Interface edits in a minibinder against ribosomal protein bL17

The target is the large ribosomal subunit protein bL17 from Desulfovibrionales.

Target sequence: MRHSNSGKKLGRTPSHRKALFRNLAKALLTHGKIRTTEIKAKELRRVVEPLITLALRNDLHARRQAYSVLGSHQLVKRLFDEIGPAFVGVPGGYTRVVKLGQPRRGDCAPLAIIEFTRTVAASEAAAAPAEAE

Starting binder sequence: QTYQELKREWEQYREELREAIRAYAEAEDASLLRRLVEKLRLSDQEALYFFYFMNNVAEEMIEEAESEEERERLFEKGNELREIFKRIWRELQ

The two are predicted to dock like this:
Amino acid sequence: MRHSNSGKKLGRTPSHRKALFRNLAKALLTHGKIRTTEIKAKELRRVVEPLITLALRNDLHARRQAYSVLGSHQLVKRLFDEIGPAFVGVPGGYTRVVKLGQPRRGDCAPLAIIEFTRTVAASEAAAAPAEAE
Amino acid sequence: QTYQELKREWEQYREELREAIRAYAEAEDASLLRRLVEKLRLSDQEALYFFYFMNNVAEEMIEEAESEEERERLFEKGNELREIFKRIWRELQ
């Protein structure tokens, strides 16, 4: 009976979840909307809306905090220069989740689109279609 | 007017703004920033967007800094720009 301390592998599970949502946040910031499962779309709001709150605060400390989440200078620049200004004066509700009528094949996971509630400037890097999960 | 339209219009003042930020960061001299804000005659809405423009310019200066000491000074003094701008704006009303 030796393993009261096998929590090392459980720590990787939170790291994998964090990386997943970091990548989903990057995709949303780049494309303005993405398609994913309904559960992931709803959870992604909890990552992205605080980032928009940081952009609305728009001080240099907020910019460093956003970088710690996104890991990309280009995405932080887009967040603060293009996305944040679109929400000036908006008290909340920066994203919305729109359910799709047809579930994903295979596992029948409910699908949804998550998108910004305001029109934001186009990203120069945005060429790929929204990804499906 | 959108922020992107205002930003394009304010590009002609970018170097003056950089000089104003530098003067504040090096000597805590806000006189150049005050003169710029007076010249621009910003509406209330434009003042909100100008704060965005000012902080974006400060971030560019931090990224371009040649030494860590200059970068940290710009970051420290750049974080004060919000309150300095708000004070200038209030006094001009």

All structures and outcomes below are predictions from a structural model, plausible but not confirmed by measurement.

Round 1 makes the edits Phe51→Arg + Glu59→Ala in binder helix 3, where Phe51 rests on target Asn58 and Glu59 lies against target Arg63. The variant ranks far higher than the start and becomes the best design so far. Arg51 only grazes target Asn58, Ala59 keeps the contact with target Arg63, and binder Ile62 now meets target Leu60. A small side chain at position 59 may let the helix sit closer, although the contributions of the two edits cannot be separated.

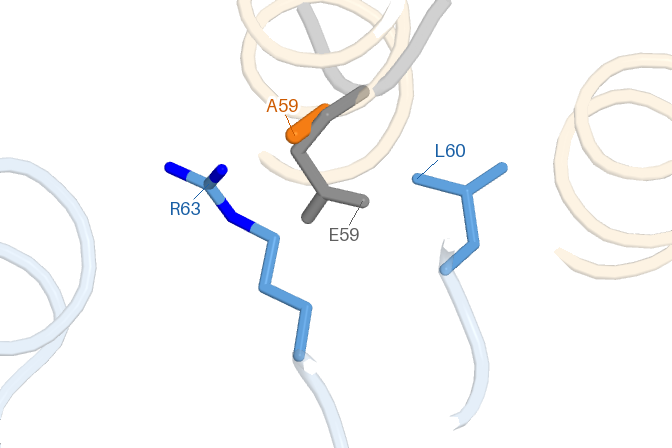
Glu59→Ala beside target Leu60 and Arg63, with the old side chain in gray, the new one in orange and target residues in blue. The close-ups each come from a single predicted structure, whose polar contacts are dashed; only those that persist from model to model count as bonds in the text.

Round 2 tests Phe75→Met in binder helix 4, replacing a ring that lies across target Leu60, His61 and Arg64. The edit is computed to be unfavorable and is dropped. Methionine reaches only Leu60 of that patch, while binder Asn79 loses its contacts with the same leucine and binder Glu60 loses its salt bridge to target Lys77. A flexible chain probably covers this helical surface less well than a broad, rigid ring.

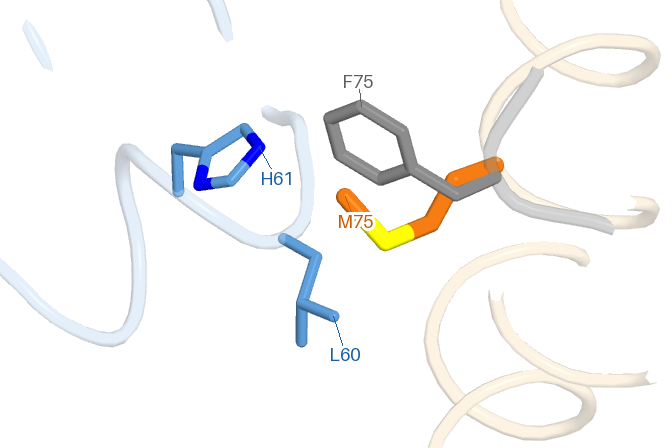
Phe75→Met near target Leu60 and His61, with the old binder overlaid on the new pose.

Round 3 combines Lys7→Tyr + Tyr49→Ile. Binder Lys7, in helix 1, forms a salt bridge with target Asp81, and Tyr49, in helix 3, leans on target Val88. The pair is predicted to destabilize the complex strongly and is not kept. Tyr7 only skims target Asp81 and Pro85, Ile49 has no lasting target contact, and binder Gln4 loses its hydrogen bond to the Asp81 backbone. New contacts from binder Tyr3 and Tyr52 apparently cannot make up for the lost charge pairing, the lost packing, or both.

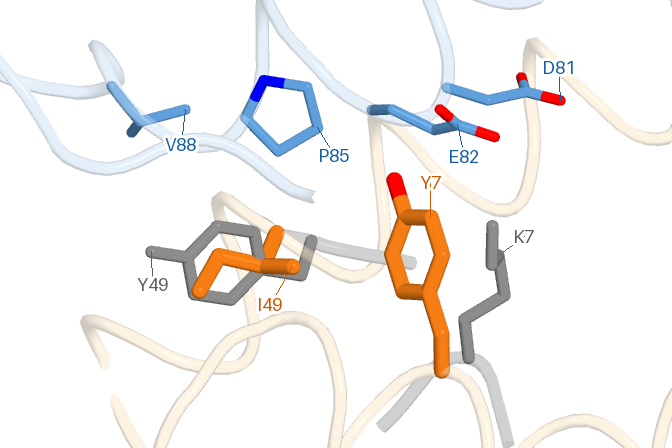
Lys7→Tyr + Tyr49→Ile with target Asp81, Glu82, Pro85 and Val88.

In round 4, Ala20→Ile alters a position in binder helix 1 that makes no consistent contact with the target. The variant ranks lower than the best design so far, and alanine stays. Isoleucine does not engage the target either, so the contacts do not explain the result.

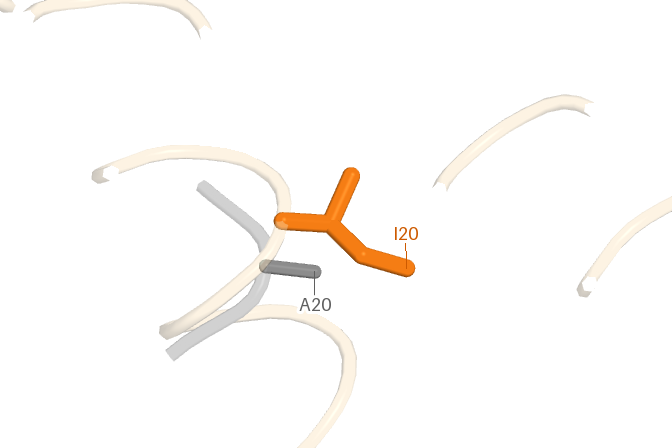
Ala20→Ile, with no target residue near enough to be drawn.

Round 5 introduces Tyr3→Gln + Ile62→Glu. In binder helix 1, Tyr3 hydrogen-bonds to target Asp81 and lies against both it and Pro85, while in helix 3 Ile62 touches target Leu60. This combination ranks far lower and is discarded. The binder can no longer be placed reliably on the target, so no new contacts can be read. Removing an aromatic ring and putting a charge beside a leucine are both plausible causes.

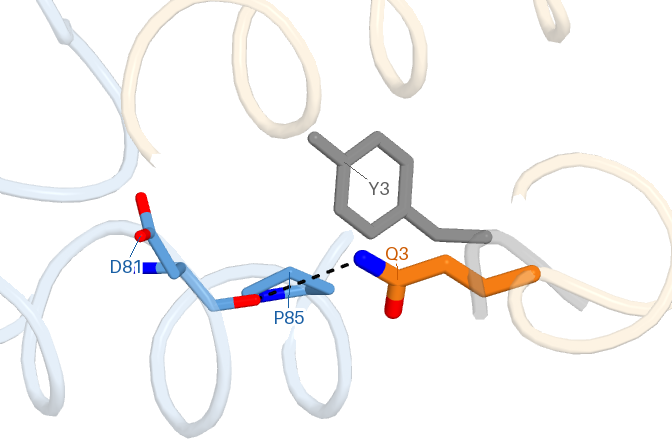
Tyr3→Gln with target Asp81 and Pro85.

Round 6 applies Ala59→Gln + Phe75→Gln to the binder alanine facing target Arg63 and the ring spanning target Leu60, His61 and Arg64. The result is computed to be highly unfavorable, and neither edit is retained. Gln59 still meets Arg63, but Gln75 keeps only Leu60. Binder Ile62 comes away from that leucine, and the salt bridge between binder Glu60 and target Lys77 disappears. The reduced coverage resembles round 2, and extra bulk at position 59 may add to the cost.

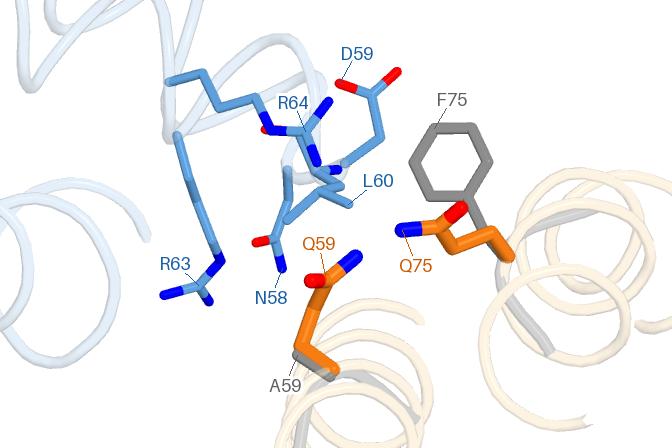
Ala59→Gln + Phe75→Gln among target Asn58, Asp59, Leu60, Arg63 and Arg64, with the old binder overlaid on the new pose.

Round 7 makes the single edit Ala59→Ile, again where the binder touches target Arg63. It ranks far lower, leaving Ala59 in place. Isoleucine contacts target Leu60 as well as Arg63, while binder Tyr52 leaves target Val88 and picks up Ala55 and Phe80. The branched side chain probably acts as a wedge that shifts helix 3, which suggests that an added contact can cost more elsewhere than it gains locally.

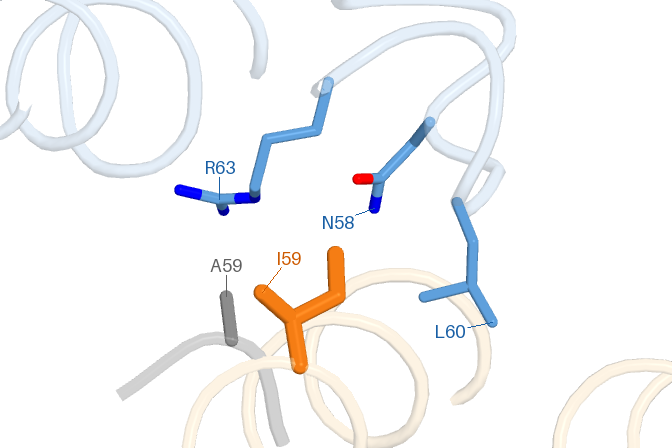
Ala59→Ile with target Asn58, Leu60 and Arg63.

Round 8 pairs Asn55→His + Arg82→Met. Binder Asn55, in helix 3, touches and hydrogen-bonds to the target loop residue Asn58, and binder Arg82, in helix 4, bonds to the backbone of target Arg57 and Asn58. The ranking is essentially unchanged, and the pair is not adopted. His55 keeps the Asn58 bond and also reaches target Leu60, Arg63 and Phe80, whereas Met82 only brushes Asn58. Added packing may offset the lost backbone bonds, or both edits may matter little.

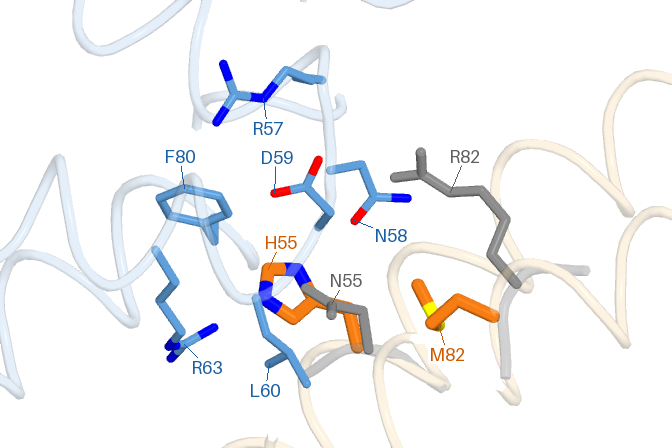
Asn55→His + Arg82→Met with target Arg57, Asn58, Asp59, Leu60, Arg63 and Phe80.

Round 9 tests Tyr52→His in binder helix 3. The tyrosine sits among target Asn58, Pro85 and Val88 and hydrogen-bonds to the backbone of target Leu56. Histidine is predicted to destabilize the complex and is set aside. It hydrogen-bonds to target Asn58 and the Phe80 backbone and stays on Pro85, but no longer reaches Val88. This partly nonpolar site seems to reward hydrophobic coverage more than additional polar bonds.

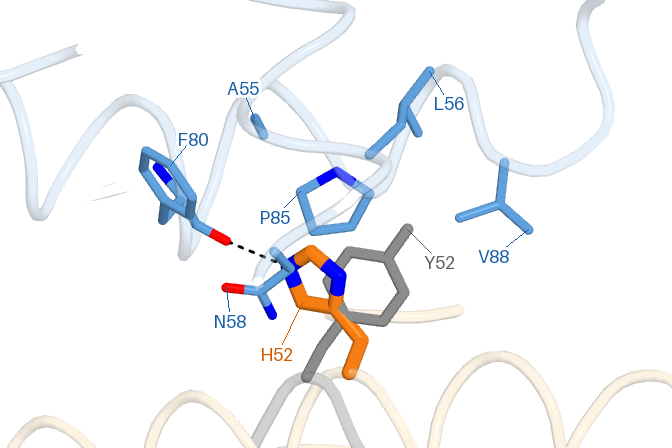
Tyr52→His with target Ala55, Leu56, Asn58, Phe80, Pro85 and Val88.

In round 10, Tyr3→Val + Ala59→Gln replaces the binder ring on target Asp81 and Pro85 and the methyl group against target Arg63. The pair is computed to be very unfavorable and is not carried forward. No dependable bound arrangement emerges. Valine lacks the reach and hydroxyl of tyrosine, and glutamine may crowd position 59, so either edit could be responsible.

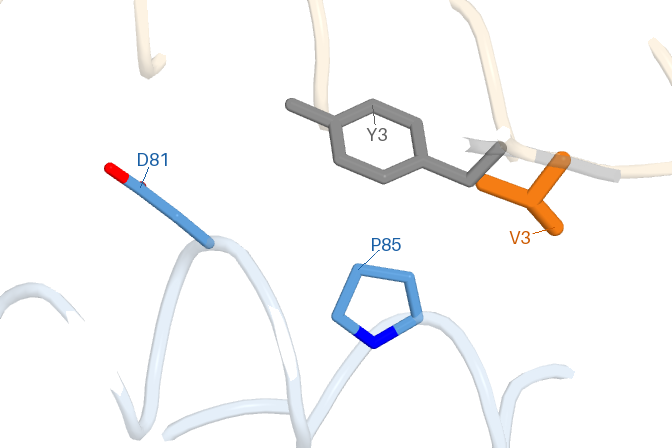
Tyr3→Val with target Asp81 and Pro85.

Round 11 makes Tyr3→Lys + Asn79→Glu. Binder Tyr3 lies on target Asp81 and Pro85, and Asn79, in binder helix 4, rests on target Leu60 and bonds to its backbone. The variant ranks far below the best design so far and is rejected. Its position on the target is uncertain, leaving no contacts to interpret. All three replacements of Tyr3 share this behavior, which suggests that the ring matters, though each comes with a second edit.

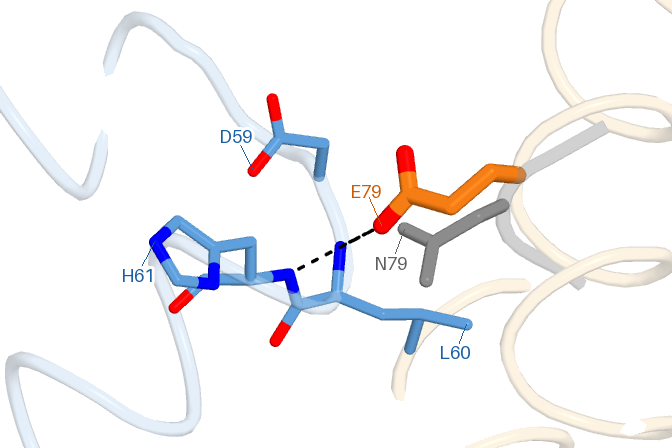
Asn79→Glu with target Asp59, Leu60 and His61.

Round 12 tests Tyr52→Phe, removing the hydroxyl from a binder residue that bonds to the target Leu56 backbone and contacts target Asn58, Pro85 and Val88. The edit is predicted to stabilize the complex substantially and enters the best design so far. Phe52 preserves the ring's contacts and now lies against Leu56 as well, while binder Glu72 gains a salt bridge to target Arg64. As the histidine result also suggests, the site probably prefers a nonpolar ring, and the hydrogen bond may not have repaid the cost of burying a hydroxyl.

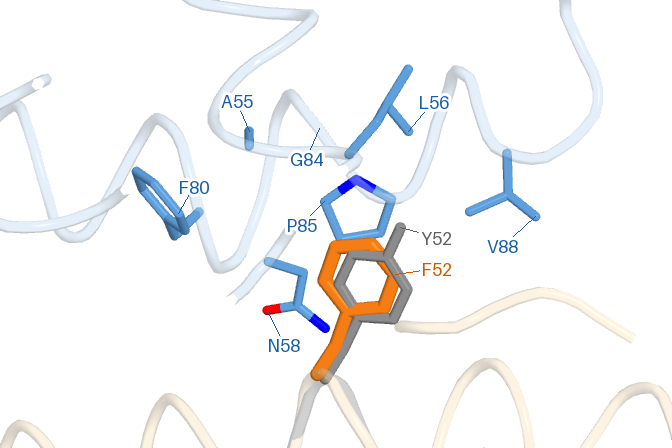
Tyr52→Phe with target Ala55, Leu56, Asn58, Phe80, Gly84, Pro85 and Val88.

Round 13 introduces Arg82→Leu in binder helix 4. The arginine hydrogen-bonds to the backbone of target Arg57 and Asn58 and lies along target Asn58 and Asp59. This variant ranks higher and becomes the best design so far. Leu82 rests on Asp59, binder Arg51 takes over the bond to the Arg57 backbone, and binder Tyr3 and Tyr49 gain packing on target Asp81 and Pro85, respectively. A compact side chain may fit beside the loop while leaving room for Arg51. The more flexible methionine brings no such gain in round 8, though it is tested there with another edit.

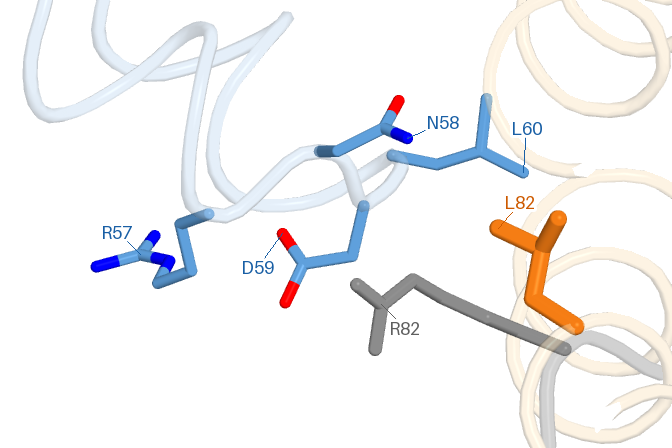
Arg82→Leu with target Arg57, Asn58, Asp59 and Leu60.

In round 14, Leu48→Ile changes a residue of binder helix 3 that touches the target loop residue Val88. The edit is computed to be neutral, and leucine is retained. Isoleucine makes the same contact, suggesting that this spot accepts either branching pattern.

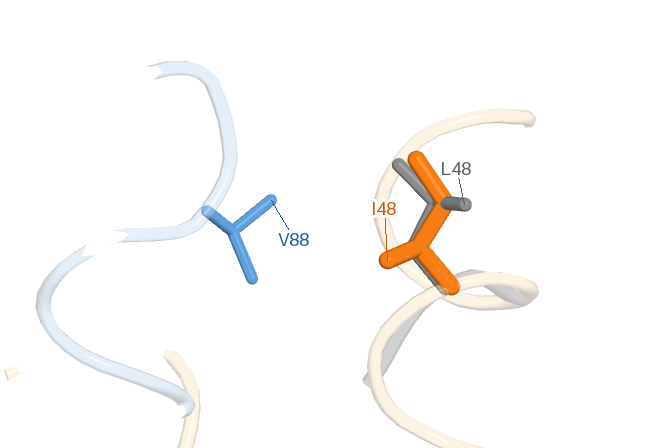
Leu48→Ile with target Val88.

Round 15 tests Asn79→Asp in binder helix 4, where the asparagine rests on target Leu60 and hydrogen-bonds to its backbone and to target His61. The variant ranks about level with the best design so far and is not adopted. Asp79 bonds to the backbone of both residues, and binder Asn55 gains a bond to target Arg63, but the new carboxylate sits close to target Asp59. Repulsion between like charges may cancel any benefit. An acid is evidently tolerated here, so charge at position 79 alone is unlikely to explain round 11.

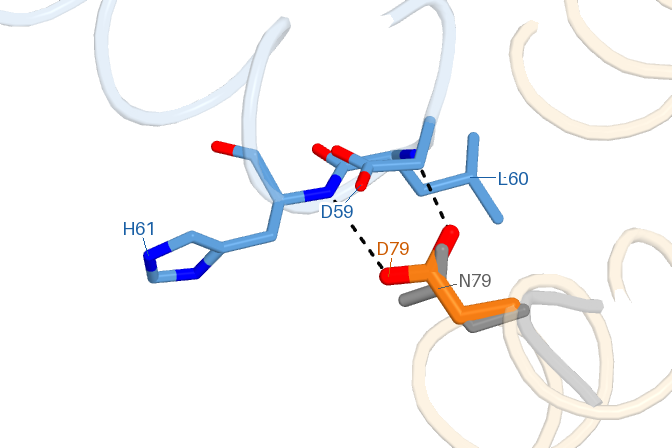
Asn79→Asp with target Asp59, Leu60 and His61.

Round 16 applies Phe52→Asn to the binder ring now surrounded by target Ala55, Leu56, Asn58, Gly84, Pro85 and Val88. A large destabilization of the complex is predicted, so Phe52 stays. Asn52 offers only a hydrogen bond to target Asn58. Binder Leu48 also loses target Val88, and binder Asn55 loses its bonds to the backbone of target Asn58 and Asp59. The small polar group probably leaves the site unfilled and loosens its neighbors.

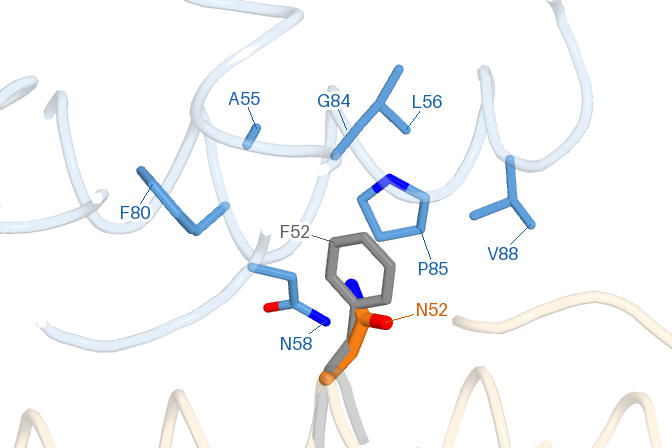
Phe52→Asn with target Ala55, Leu56, Asn58, Phe80, Gly84, Pro85 and Val88.

Round 17 combines Glu63→Asp + Phe75→Ile. Binder Glu63, in helix 3, has only a glancing contact with target His73, while binder Phe75 covers target Leu60, His61 and Arg64. The pair ranks lower and is dropped. Asp63 remains marginal, Ile75 touches only Arg64, and binder Glu60 loses its salt bridge to target Lys77. Loss of the ring is the likelier cause, given that replacing it alone is unfavorable in round 2.

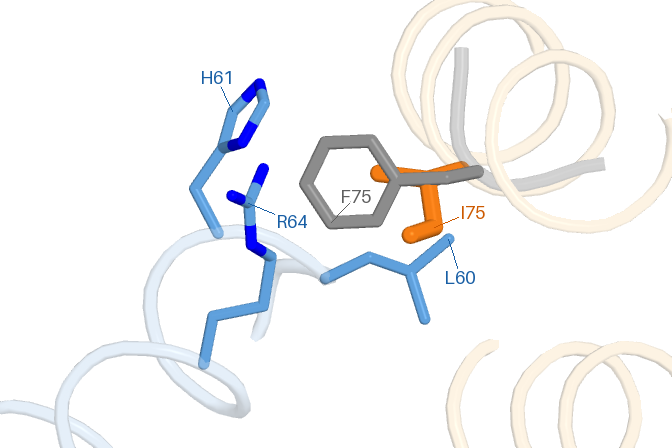
Phe75→Ile with target Leu60, His61 and Arg64.

Round 18 makes Glu63→Asp + Glu72→His, altering the binder residue that grazes target His73 and a helix 4 glutamate paired with target Arg64. No appreciable change in stability is predicted, and neither edit is kept. Neither new side chain maintains a target contact. The salt bridge to Arg64 therefore appears dispensable, as is common for ion pairs that compete with water.

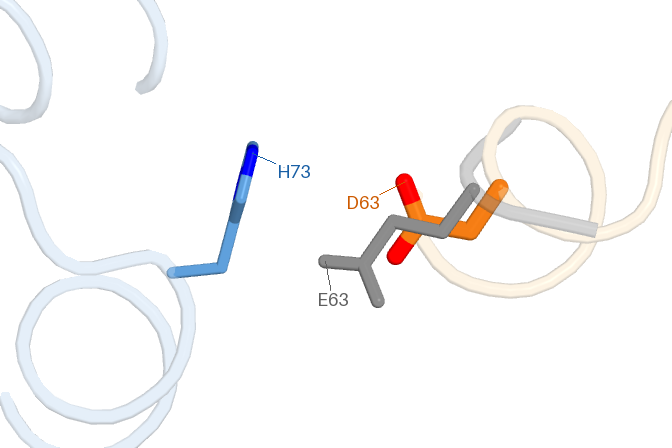
Glu63→Asp with target His73.

The best design overall carries Phe51→Arg + Tyr52→Phe + Glu59→Ala + Arg82→Leu. It ranks far higher than the start, and its interface is predicted with confidence.

Final binder sequence: QTYQELKREWEQYREELREAIRAYAEAEDASLLRRLVEKLRLSDQEALYFRFFMNNVAAEMIEEAESEEERERLFEKGNELLEIFKRIWRELQ

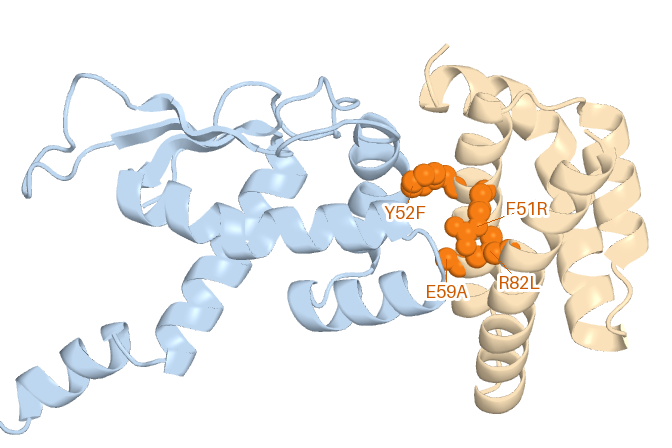
The whole final complex, with the target in pale blue, the binder in pale orange and side chains that differ from the start as orange spheres.

The predictions favor a binder that sets aromatic rings on the target's nonpolar patches. Binder position 52 does best with phenylalanine, which fills the site around target Leu56, Pro85 and Val88, and so does position 75, which spans target Leu60, His61 and Arg64. Between them, binder position 59 favors a side chain as small as alanine against target Arg63. Around the target loop at Asn58 and Asp59, the preferred arrangement has binder Leu82 for packing and binder Arg51, Asn55 and Asn79 for hydrogen bonds to the target backbone. Binder Tyr3 and Lys7 at target Asp81, Tyr49 at target Val88 and Ile62 at target Leu60 also appear worth keeping, although that evidence comes from paired edits.

Binder positions 48, 63, 72 and 79 allow some variation. The predictions disfavor polar groups at binder position 52, bulk at 59, nonaromatic side chains at 75 and isoleucine at 20, and they argue against giving up well-fitted ring packing for extra hydrogen bonds.